Swapping side chains on a minibinder for Type-4 uracil-DNA glycosylase

The target is Type-4 uracil-DNA glycosylase: MSSSARHEGVSLEEIRTQVQACHACPLADGRTNVVFGDGDPHARVLIIGEAPGKNEDAQGVPFVGAAGKSLSKLLAIAGLTREEVFIANVLKCRPPGNRNPRAEEIEQCTPFLRDQTRAIDPEFIVTLGNFATKYILKTQVGITQLHGQLQQIGRFKVFPIYHPAAAIYDRKKQAALEEDFATLGELLKK

The starting binder is: DEYDEDLKEFVEKLLEKFEFFGEDLEEFAEFLEELIRVFKDEGGPREYVEFLEEFIDVLYKLQ

In silico complex, binder last:
Amino acid sequence: MSSSARHEGVSLEEIRTQVQACHACPLADGRTNVVFGDGDPHARVLIIGEAPGKNEDAQGVPFVGAAGKSLSKLLAIAGLTREEVFIANVLKCRPPGNRNPRAEEIEQCTPFLRDQTRAIDPEFIVTLGNFATKYILKTQVGITQLHGQLQQIGRFKVFPIYHPAAAIYDRKKQAALEEDFATLGELLKK
Amino acid sequence: DEYDEDLKEFVEKLLEKFEFFGEDLEEFAEFLEELIRVFKDEGGPREYVEFLEEFIDVLYKLQ
């Protein structure tokens, strides 16, 4: 009974192998590449977005489009590089037409995210935008109210931010992101 | 009037970003798809989403 009632952790590389072979939901039929995640397997900061886009699907790497370039610049405000964090999405496969995830896709795919989170064991989880924030915090409270405000869920510190894509056109959201990443940088010094 | 003014400003900002993308239609369309997803997640203006959906369709037809 007490002999590891909690399962032993699956390594990040074992999870990668499982995700690469996954056909648990219909998105596997339409993807070009699985987008597992990328970065330091022992990162202090795990960044969680919604789902792969077209560029990410084509390259197999998260956040490589315009929003990803913006994210890299914002990370620098916090004193971080992409190589020092781990970047992942709630879904590992691209929804057709970049549509929002469906509930059954989320249900099938999110065990991988839970396993990744445990394997990486980050100090901070940064959620990008409304979808990832609401999912991780299990809340109906939106990103407008939560951005830049450190939250706690279980043993994890969660730091919601606006999605970087929104800031490309909206100067107010860009200013908020820069301030929030500066705040994250201060939190990392503790 | 208000609707038309807000949409016009939005479109002007998008066109500036298109030039920033070096007029790469495929990369710009992908950015717009991501922007639509974010607007839907945040409850953004419906007229912006409708415009973007139509604009993206046009961009893909130009490919």

Nothing here comes from a binding experiment; every structure and outcome is a computed prediction.

1. The first trial pairs L14I in the binder's first helix with E30D in its second. Leu14 has no stable contact with the target, while Glu30 rests against the target's Asn55, close to the like charge of Glu56. By the model, the variant is more likely to bind, and it becomes the current lead. Ile14 now lies against the target's Tyr169, as does the binder's Lys17, and Asp30 hydrogen bonds to Asn55. The shorter acid may ease repulsion from Glu56 while isoleucine helps cover the tyrosine ring, but their contributions cannot be separated.

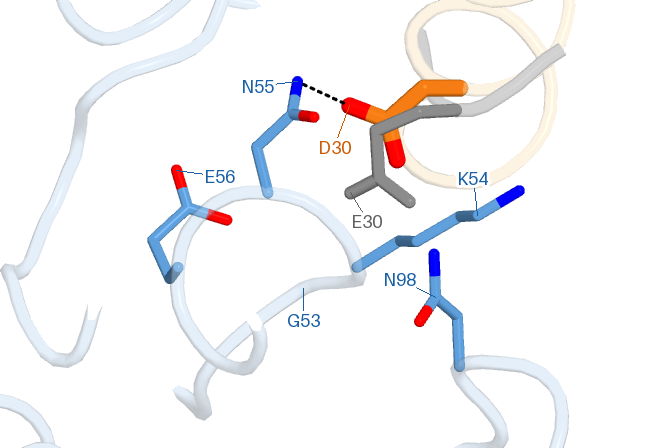
E30D, with the old side chain in gray, the new one in orange, and target residues including Lys54, Asn55 and Glu56 in blue. Here and below, any dashes link polar atoms that lie close in one sampled model; the description keeps to bonds found in a majority of the models.

2. Next come E27F in the second helix and G44Y in the loop after it. Neither old residue holds a steady target contact in the current lead, although Glu27 pairs with the target's Lys69 in the starting design. This version is predicted to be more likely to bind, so both swaps carry forward. Phe27 settles against the target's Ala66 and Lys69, and Tyr44 grazes Tyr169 and Lys173. An aromatic ring plausibly suits the alanine methyl and the lysine's hydrocarbon stem, though either swap could be responsible.

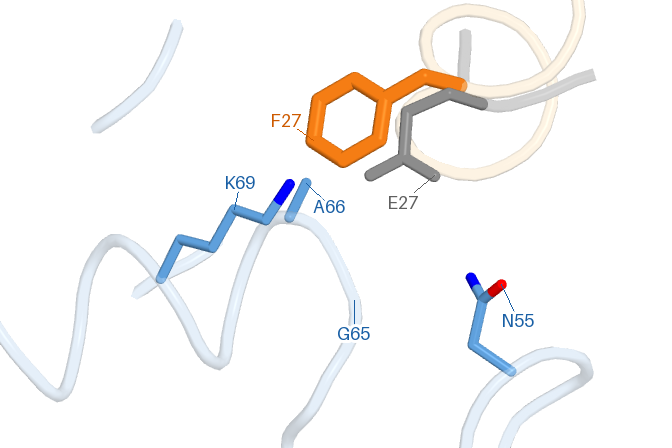
E27F beside the target's Asn55, Gly65, Ala66 and Lys69.

3. This trial combines E5L and D41F. The binder's Glu5 sits near the target's Asp170. Asp41, in the second helix, lies near the target's Glu50 and hydrogen bonds to Asn100 and, through its backbone, to Asn130. The model finds the result less likely to bind, and the current lead stays. Leu5 reaches Tyr169 and Phe41 meets Glu50, Ala51, Pro101 and Phe131 on the target, but the hydrogen bonds at position 41 disappear. The added nonpolar contact may not repay that loss.

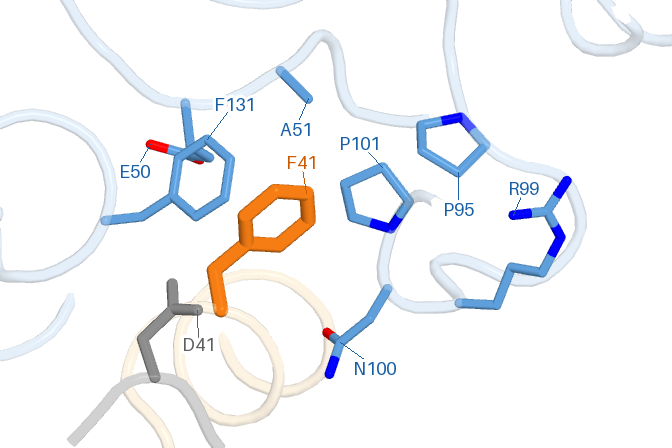
D41F among target residues including Glu50, Asn100, Pro101 and Phe131.

4. D41N changes the same hydrogen-bonding aspartate, while I56L alters a third-helix residue with no regular target contact. The variant comes out about as likely to bind in the model and is not adopted. Asn41 keeps the bonds to the target's Asn100 and Asn130 and also bonds to Glu50, while Leu56 stays out of the interface. Elsewhere, the binder's Lys17 lets go of the target's Ile168. Together with trial 3, this suggests that hydrogen bonding matters more than charge at position 41.

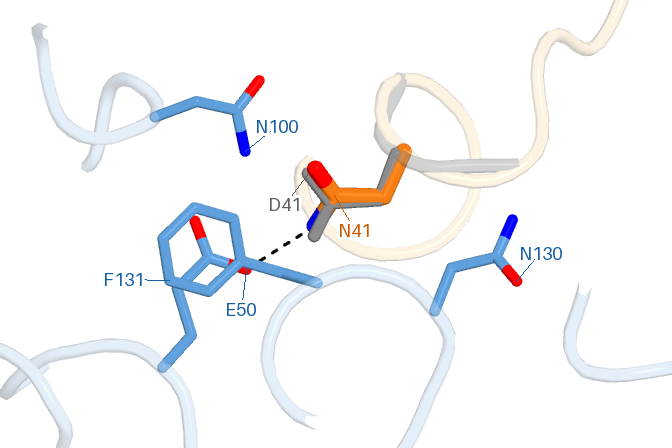
D41N with the target's Glu50, Asn100, Asn130 and Phe131.

5. On its own, D30R replaces the aspartate that hydrogen bonds to the target's Asn55. Binding becomes far less likely, by the model, and the swap is dropped. No reliable bound arrangement emerges, so there are no new contacts to read. One possibility is that a long, positive side chain fits poorly next to the target's Lys54.

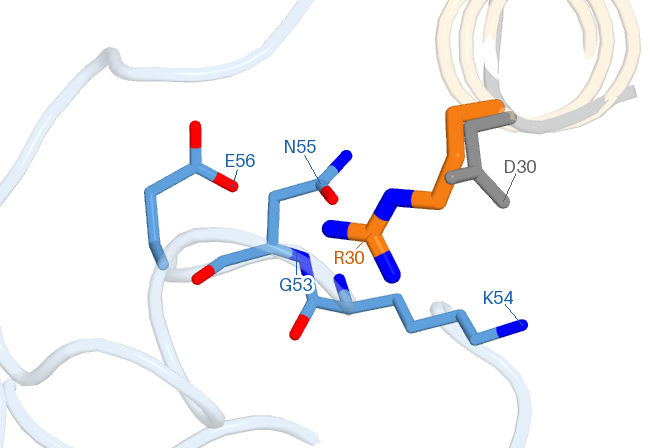
D30R overlaid on the current lead's pose, with the target's Gly53, Lys54, Asn55 and Glu56.

6. Here the swaps are E2L near the binder's N-terminus and V38L in its second helix. Glu2 only brushes the target's Thr144, and Val38 sits against His163. The model rates the pair much less likely to bind, so neither is kept. It cannot place this binder with confidence. Leucine may be too large for the space beside His163, but losing Glu2 could also matter.

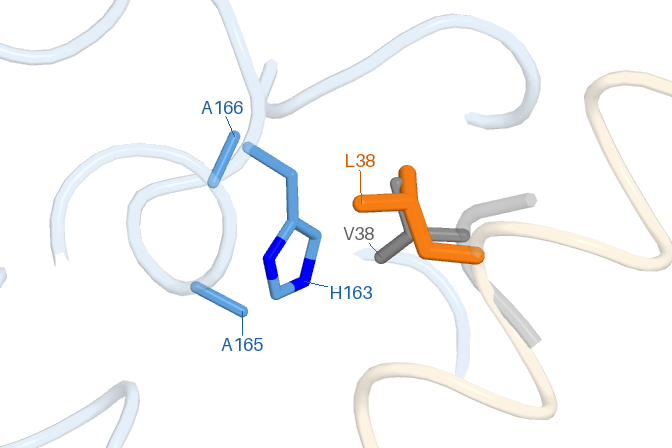
V38L next to the target's His163, Ala165 and Ala166.

7. D30Q and F31P alter neighbors in the second helix. Asp30 bonds to the target's Asn55, and Phe31 nestles against Ala66, Ile168 and Tyr169. This variant is far less likely to bind according to the model, and it is set aside. Its position on the target is uncertain. Proline is the natural suspect, since it removes the aromatic ring and lacks the backbone NH that a helix uses, though the glutamine may contribute.

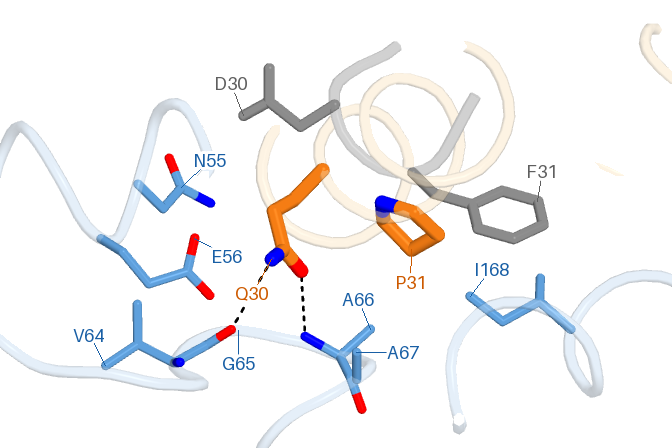
D30Q and F31P with target residues including Asn55, Glu56, Ala66 and Ile168.

8. The next pair is D1M and F31V. The binder's Asp1 hydrogen bonds to the target's backbone at Gly142, Ile143 and Thr144, while Phe31 spans Ala66, Ile168 and Tyr169. The predicted chance of binding falls steeply, leaving the current lead in place. No dependable complex is available to inspect. Valine is small and a poor helix former, so it probably cannot stand in for phenylalanine, but removing Asp1 is a competing explanation.

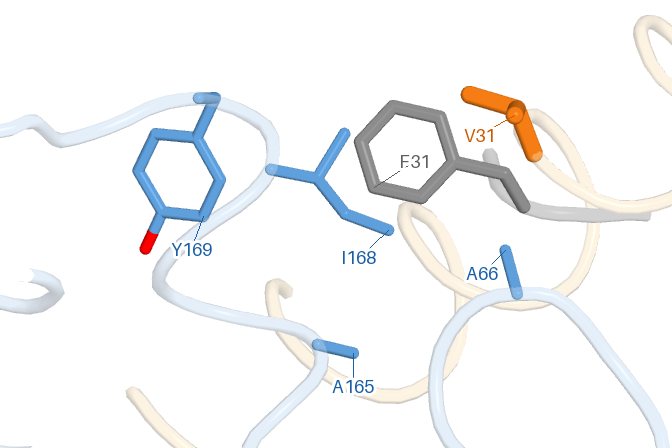
F31V facing the target's Ala66, Ala165, Ile168 and Tyr169.

9. K17Y is tried with F27E, which restores the starting residue at that position. Lys17, in the first helix, leans on the target's Ile168 and bonds to its backbone, and Phe27 covers Ala66 and Lys69. By the model, this design is less likely to bind, and it goes no further. Tyr17 still touches Ile168 but without the hydrogen bond, and Glu27 merely skims the target's Asn55. That fits a useful role for the ring at position 27, although neither this trial nor trial 2 isolates it.

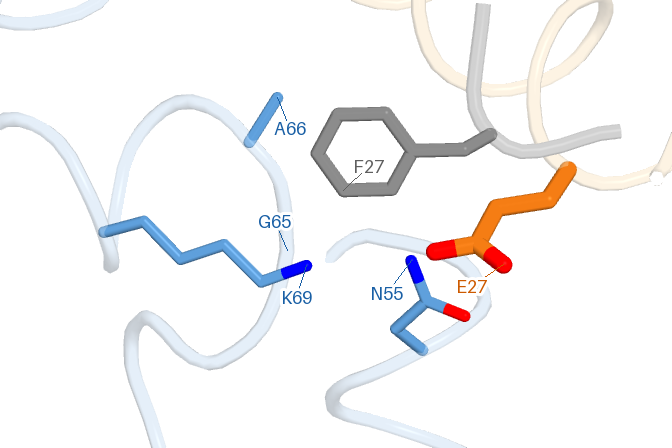
F27E near the target's Asn55, Gly65, Ala66 and Lys69.

10. A single swap, F39L, changes a second-helix residue that presses against the target's Tyr169. The model judges it more likely to bind, making it the current lead. Leu39 hardly reaches Tyr169, while the binder's Glu2 now contacts the target's Gly142 and hydrogen bonds to both the side chain and backbone of Thr144. The local contacts do not explain the gain. Perhaps the smaller side chain lets the binder seat itself differently.

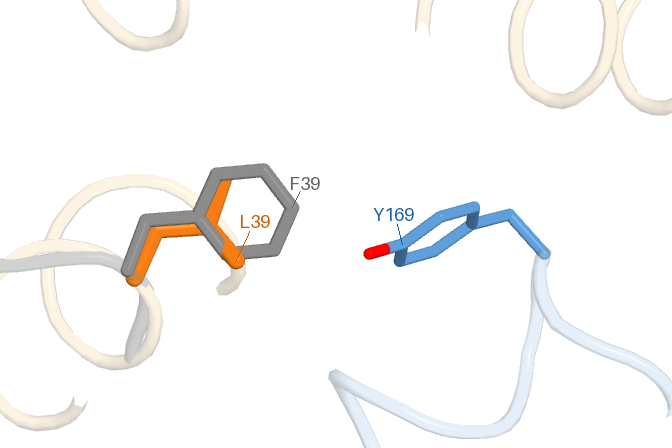
F39L beside the target's Tyr169.

11. E42W replaces a glutamate at the end of the second helix that forms a salt bridge with the target's Lys173. The variant is much less likely to bind, by the model, and is discarded. No convincing placement on the target is found. The likely causes are the loss of the charge pair, the difficulty of accommodating a bulky indole, or both.

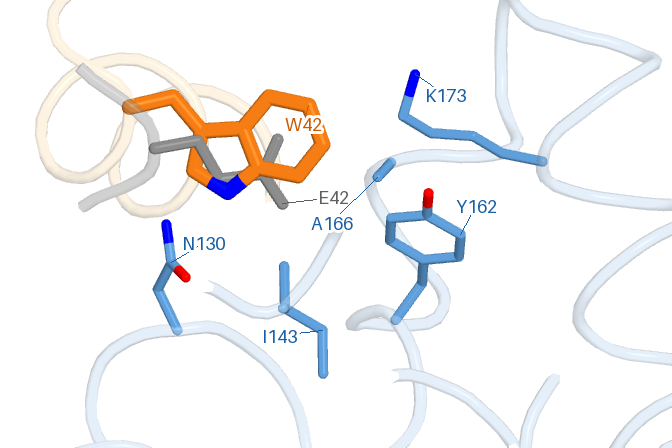
E42W with target residues including Asn130, Tyr162 and Lys173.

12. In the first helix, K13N changes a lysine that lies along the target's Tyr169 and forms a salt bridge with Asp170. The model makes binding less likely, so lysine stays. Asn13 still touches Tyr169, but the salt bridge is gone, as are the binder's Glu2 contacts with Gly142 and Thr144. A long, positive side chain seems useful here because it can cover the ring and reach the acid at once.

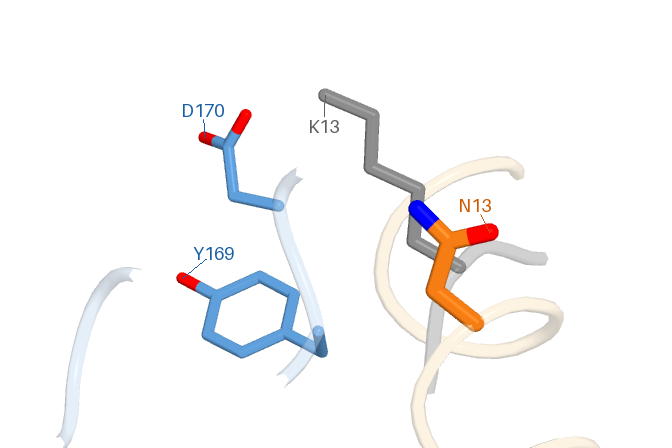
K13N with the target's Tyr169 and Asp170.

13. This trial joins L7F to K13N. Leu7, in the first helix, has no lasting target contact, while Lys13 engages Tyr169 and Asp170. Compared with the current lead, the pair is predicted to be less likely to bind and is not retained. Phe7 finds no steady partner on the target. Asn13 gains a hydrogen bond to the backbone of Tyr169, which apparently does not make up for the missing salt bridge and Glu2 contacts.

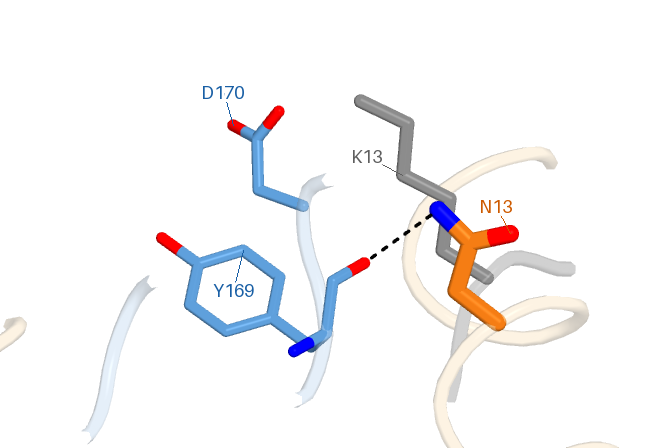
K13N in the variant that also carries L7F, with the target's Tyr169 and Asp170.

14. L32F and E34D both fall in the second helix. Leu32 makes no consistent target contact, and Glu34 hydrogen bonds to the target's backbone at Ala66 and Ala67, with the like charge of Glu56 nearby. Binding is less likely in the model, and the current lead holds. Phe32 reaches the target's Ile168, but Asp34 makes only glancing contact with Ala67, His163 and Ala165, and the binder's Glu2 again loses Gly142 and Thr144. Aspartate may be too short to make glutamate's backbone bonds, though Phe32 could share the blame.

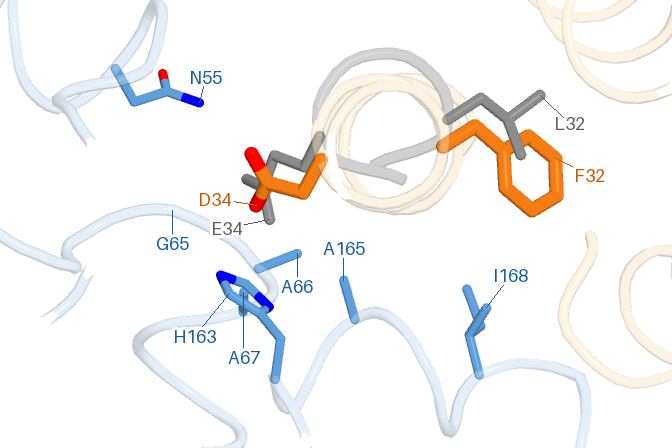
E34D and L32F with target residues including Ala66, Ala67, His163 and Ile168.

15. Now K13N and L32F come together, changing the lysine paired with the target's Asp170 and the leucine with no steady target partner. The model rates this combination far less likely to bind, and it is rejected. Asn13 bonds to the target's Arg171 and the Tyr169 backbone, the salt bridge and Glu2 contacts are lost, and Phe32 has no stable target contact this time. The drop is larger than with K13N alone, so Phe32 appears to add a cost, possibly by disturbing how the binder's own helices fit together.

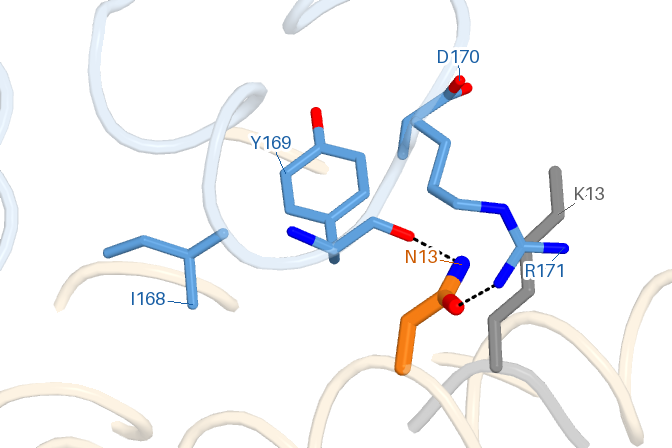
K13N with the target's Ile168, Tyr169, Asp170 and Arg171.

16. K13N is paired with F31M. Lys13 contacts the target's Tyr169 and Asp170, and Phe31 touches Ala66, Ile168 and Tyr169. The result is less likely to bind, by the model, so neither swap is carried forward. Met31 keeps Ala66 and Ile168 but loses Tyr169, while Asn13 bonds to the Tyr169 backbone and gives up the salt bridge. The setback resembles that of K13N alone, hinting that a long, flexible hydrophobe is tolerated at position 31.

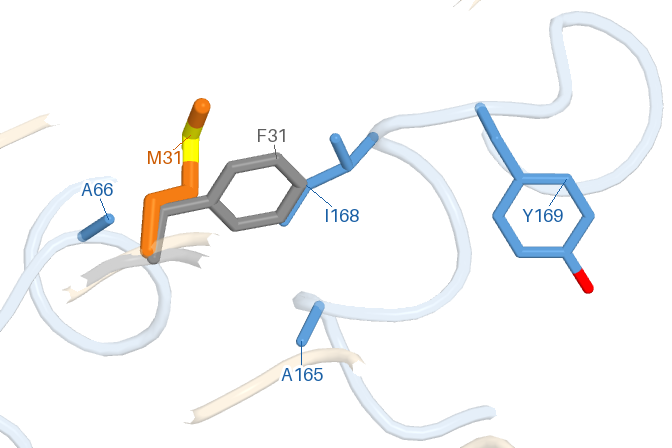
F31M beside the target's Ala66, Ala165, Ile168 and Tyr169.

The best design overall is the one from trial 10, carrying L14I, E27F, E30D, F39L and G44Y. By the model it is far more likely to bind than the starting design, and its interface is predicted with moderate confidence.

Its sequence is: DEYDEDLKEFVEKILEKFEFFGEDLEFFADFLEELIRVLKDEGYPREYVEFLEEFIDVLYKLQ

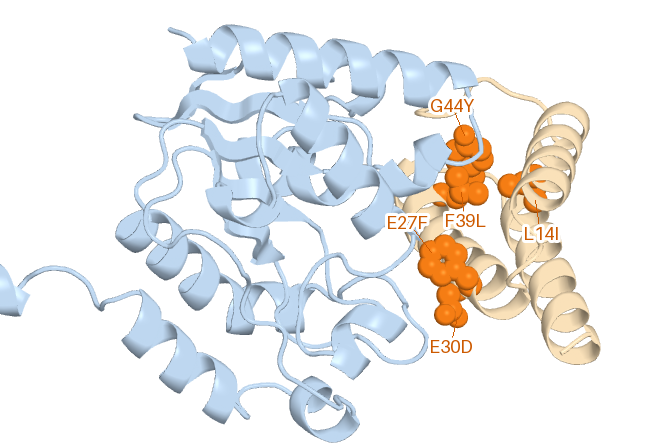
The whole final complex, with the target in pale blue, the binder in pale orange and the side chains that differ from the start as orange spheres.

The predictions favor a binder that surrounds the target's Ile168 and Tyr169 with nonpolar surface. The binder's Phe10, Ile14, Phe31 and Leu35 supply it, along with the stems of Lys13 and Lys17, and Phe27 extends the coverage over the target's Ala66 and Lys69. Position 31 seems to need a sizeable, helix-compatible hydrophobe, whereas position 39 does better with leucine than with phenylalanine.

Around that patch, single swaps support a positive residue at binder position 13 for the target's Asp170, an acid at 42 for Lys173, and aspartate over arginine at 30, near Lys54 and Asn55. Paired swaps suggest, less firmly, glutamate's reach at 34, a compact side chain at 38 and a small hydrogen-bonding residue at 41. The modelled interface also uses the binder's Glu2 against the target's Thr144, and its Arg37, which is never varied, against the backbone of Ala51 and Pro52.

The swaps most clearly disfavored are D30R, E42W and K13N. Proline or valine at 31 and phenylalanine at 32 or 41 also look worth avoiding, though each is seen only alongside another swap. In these predictions, extra bulk is generally a poor trade for an existing salt bridge or hydrogen bond.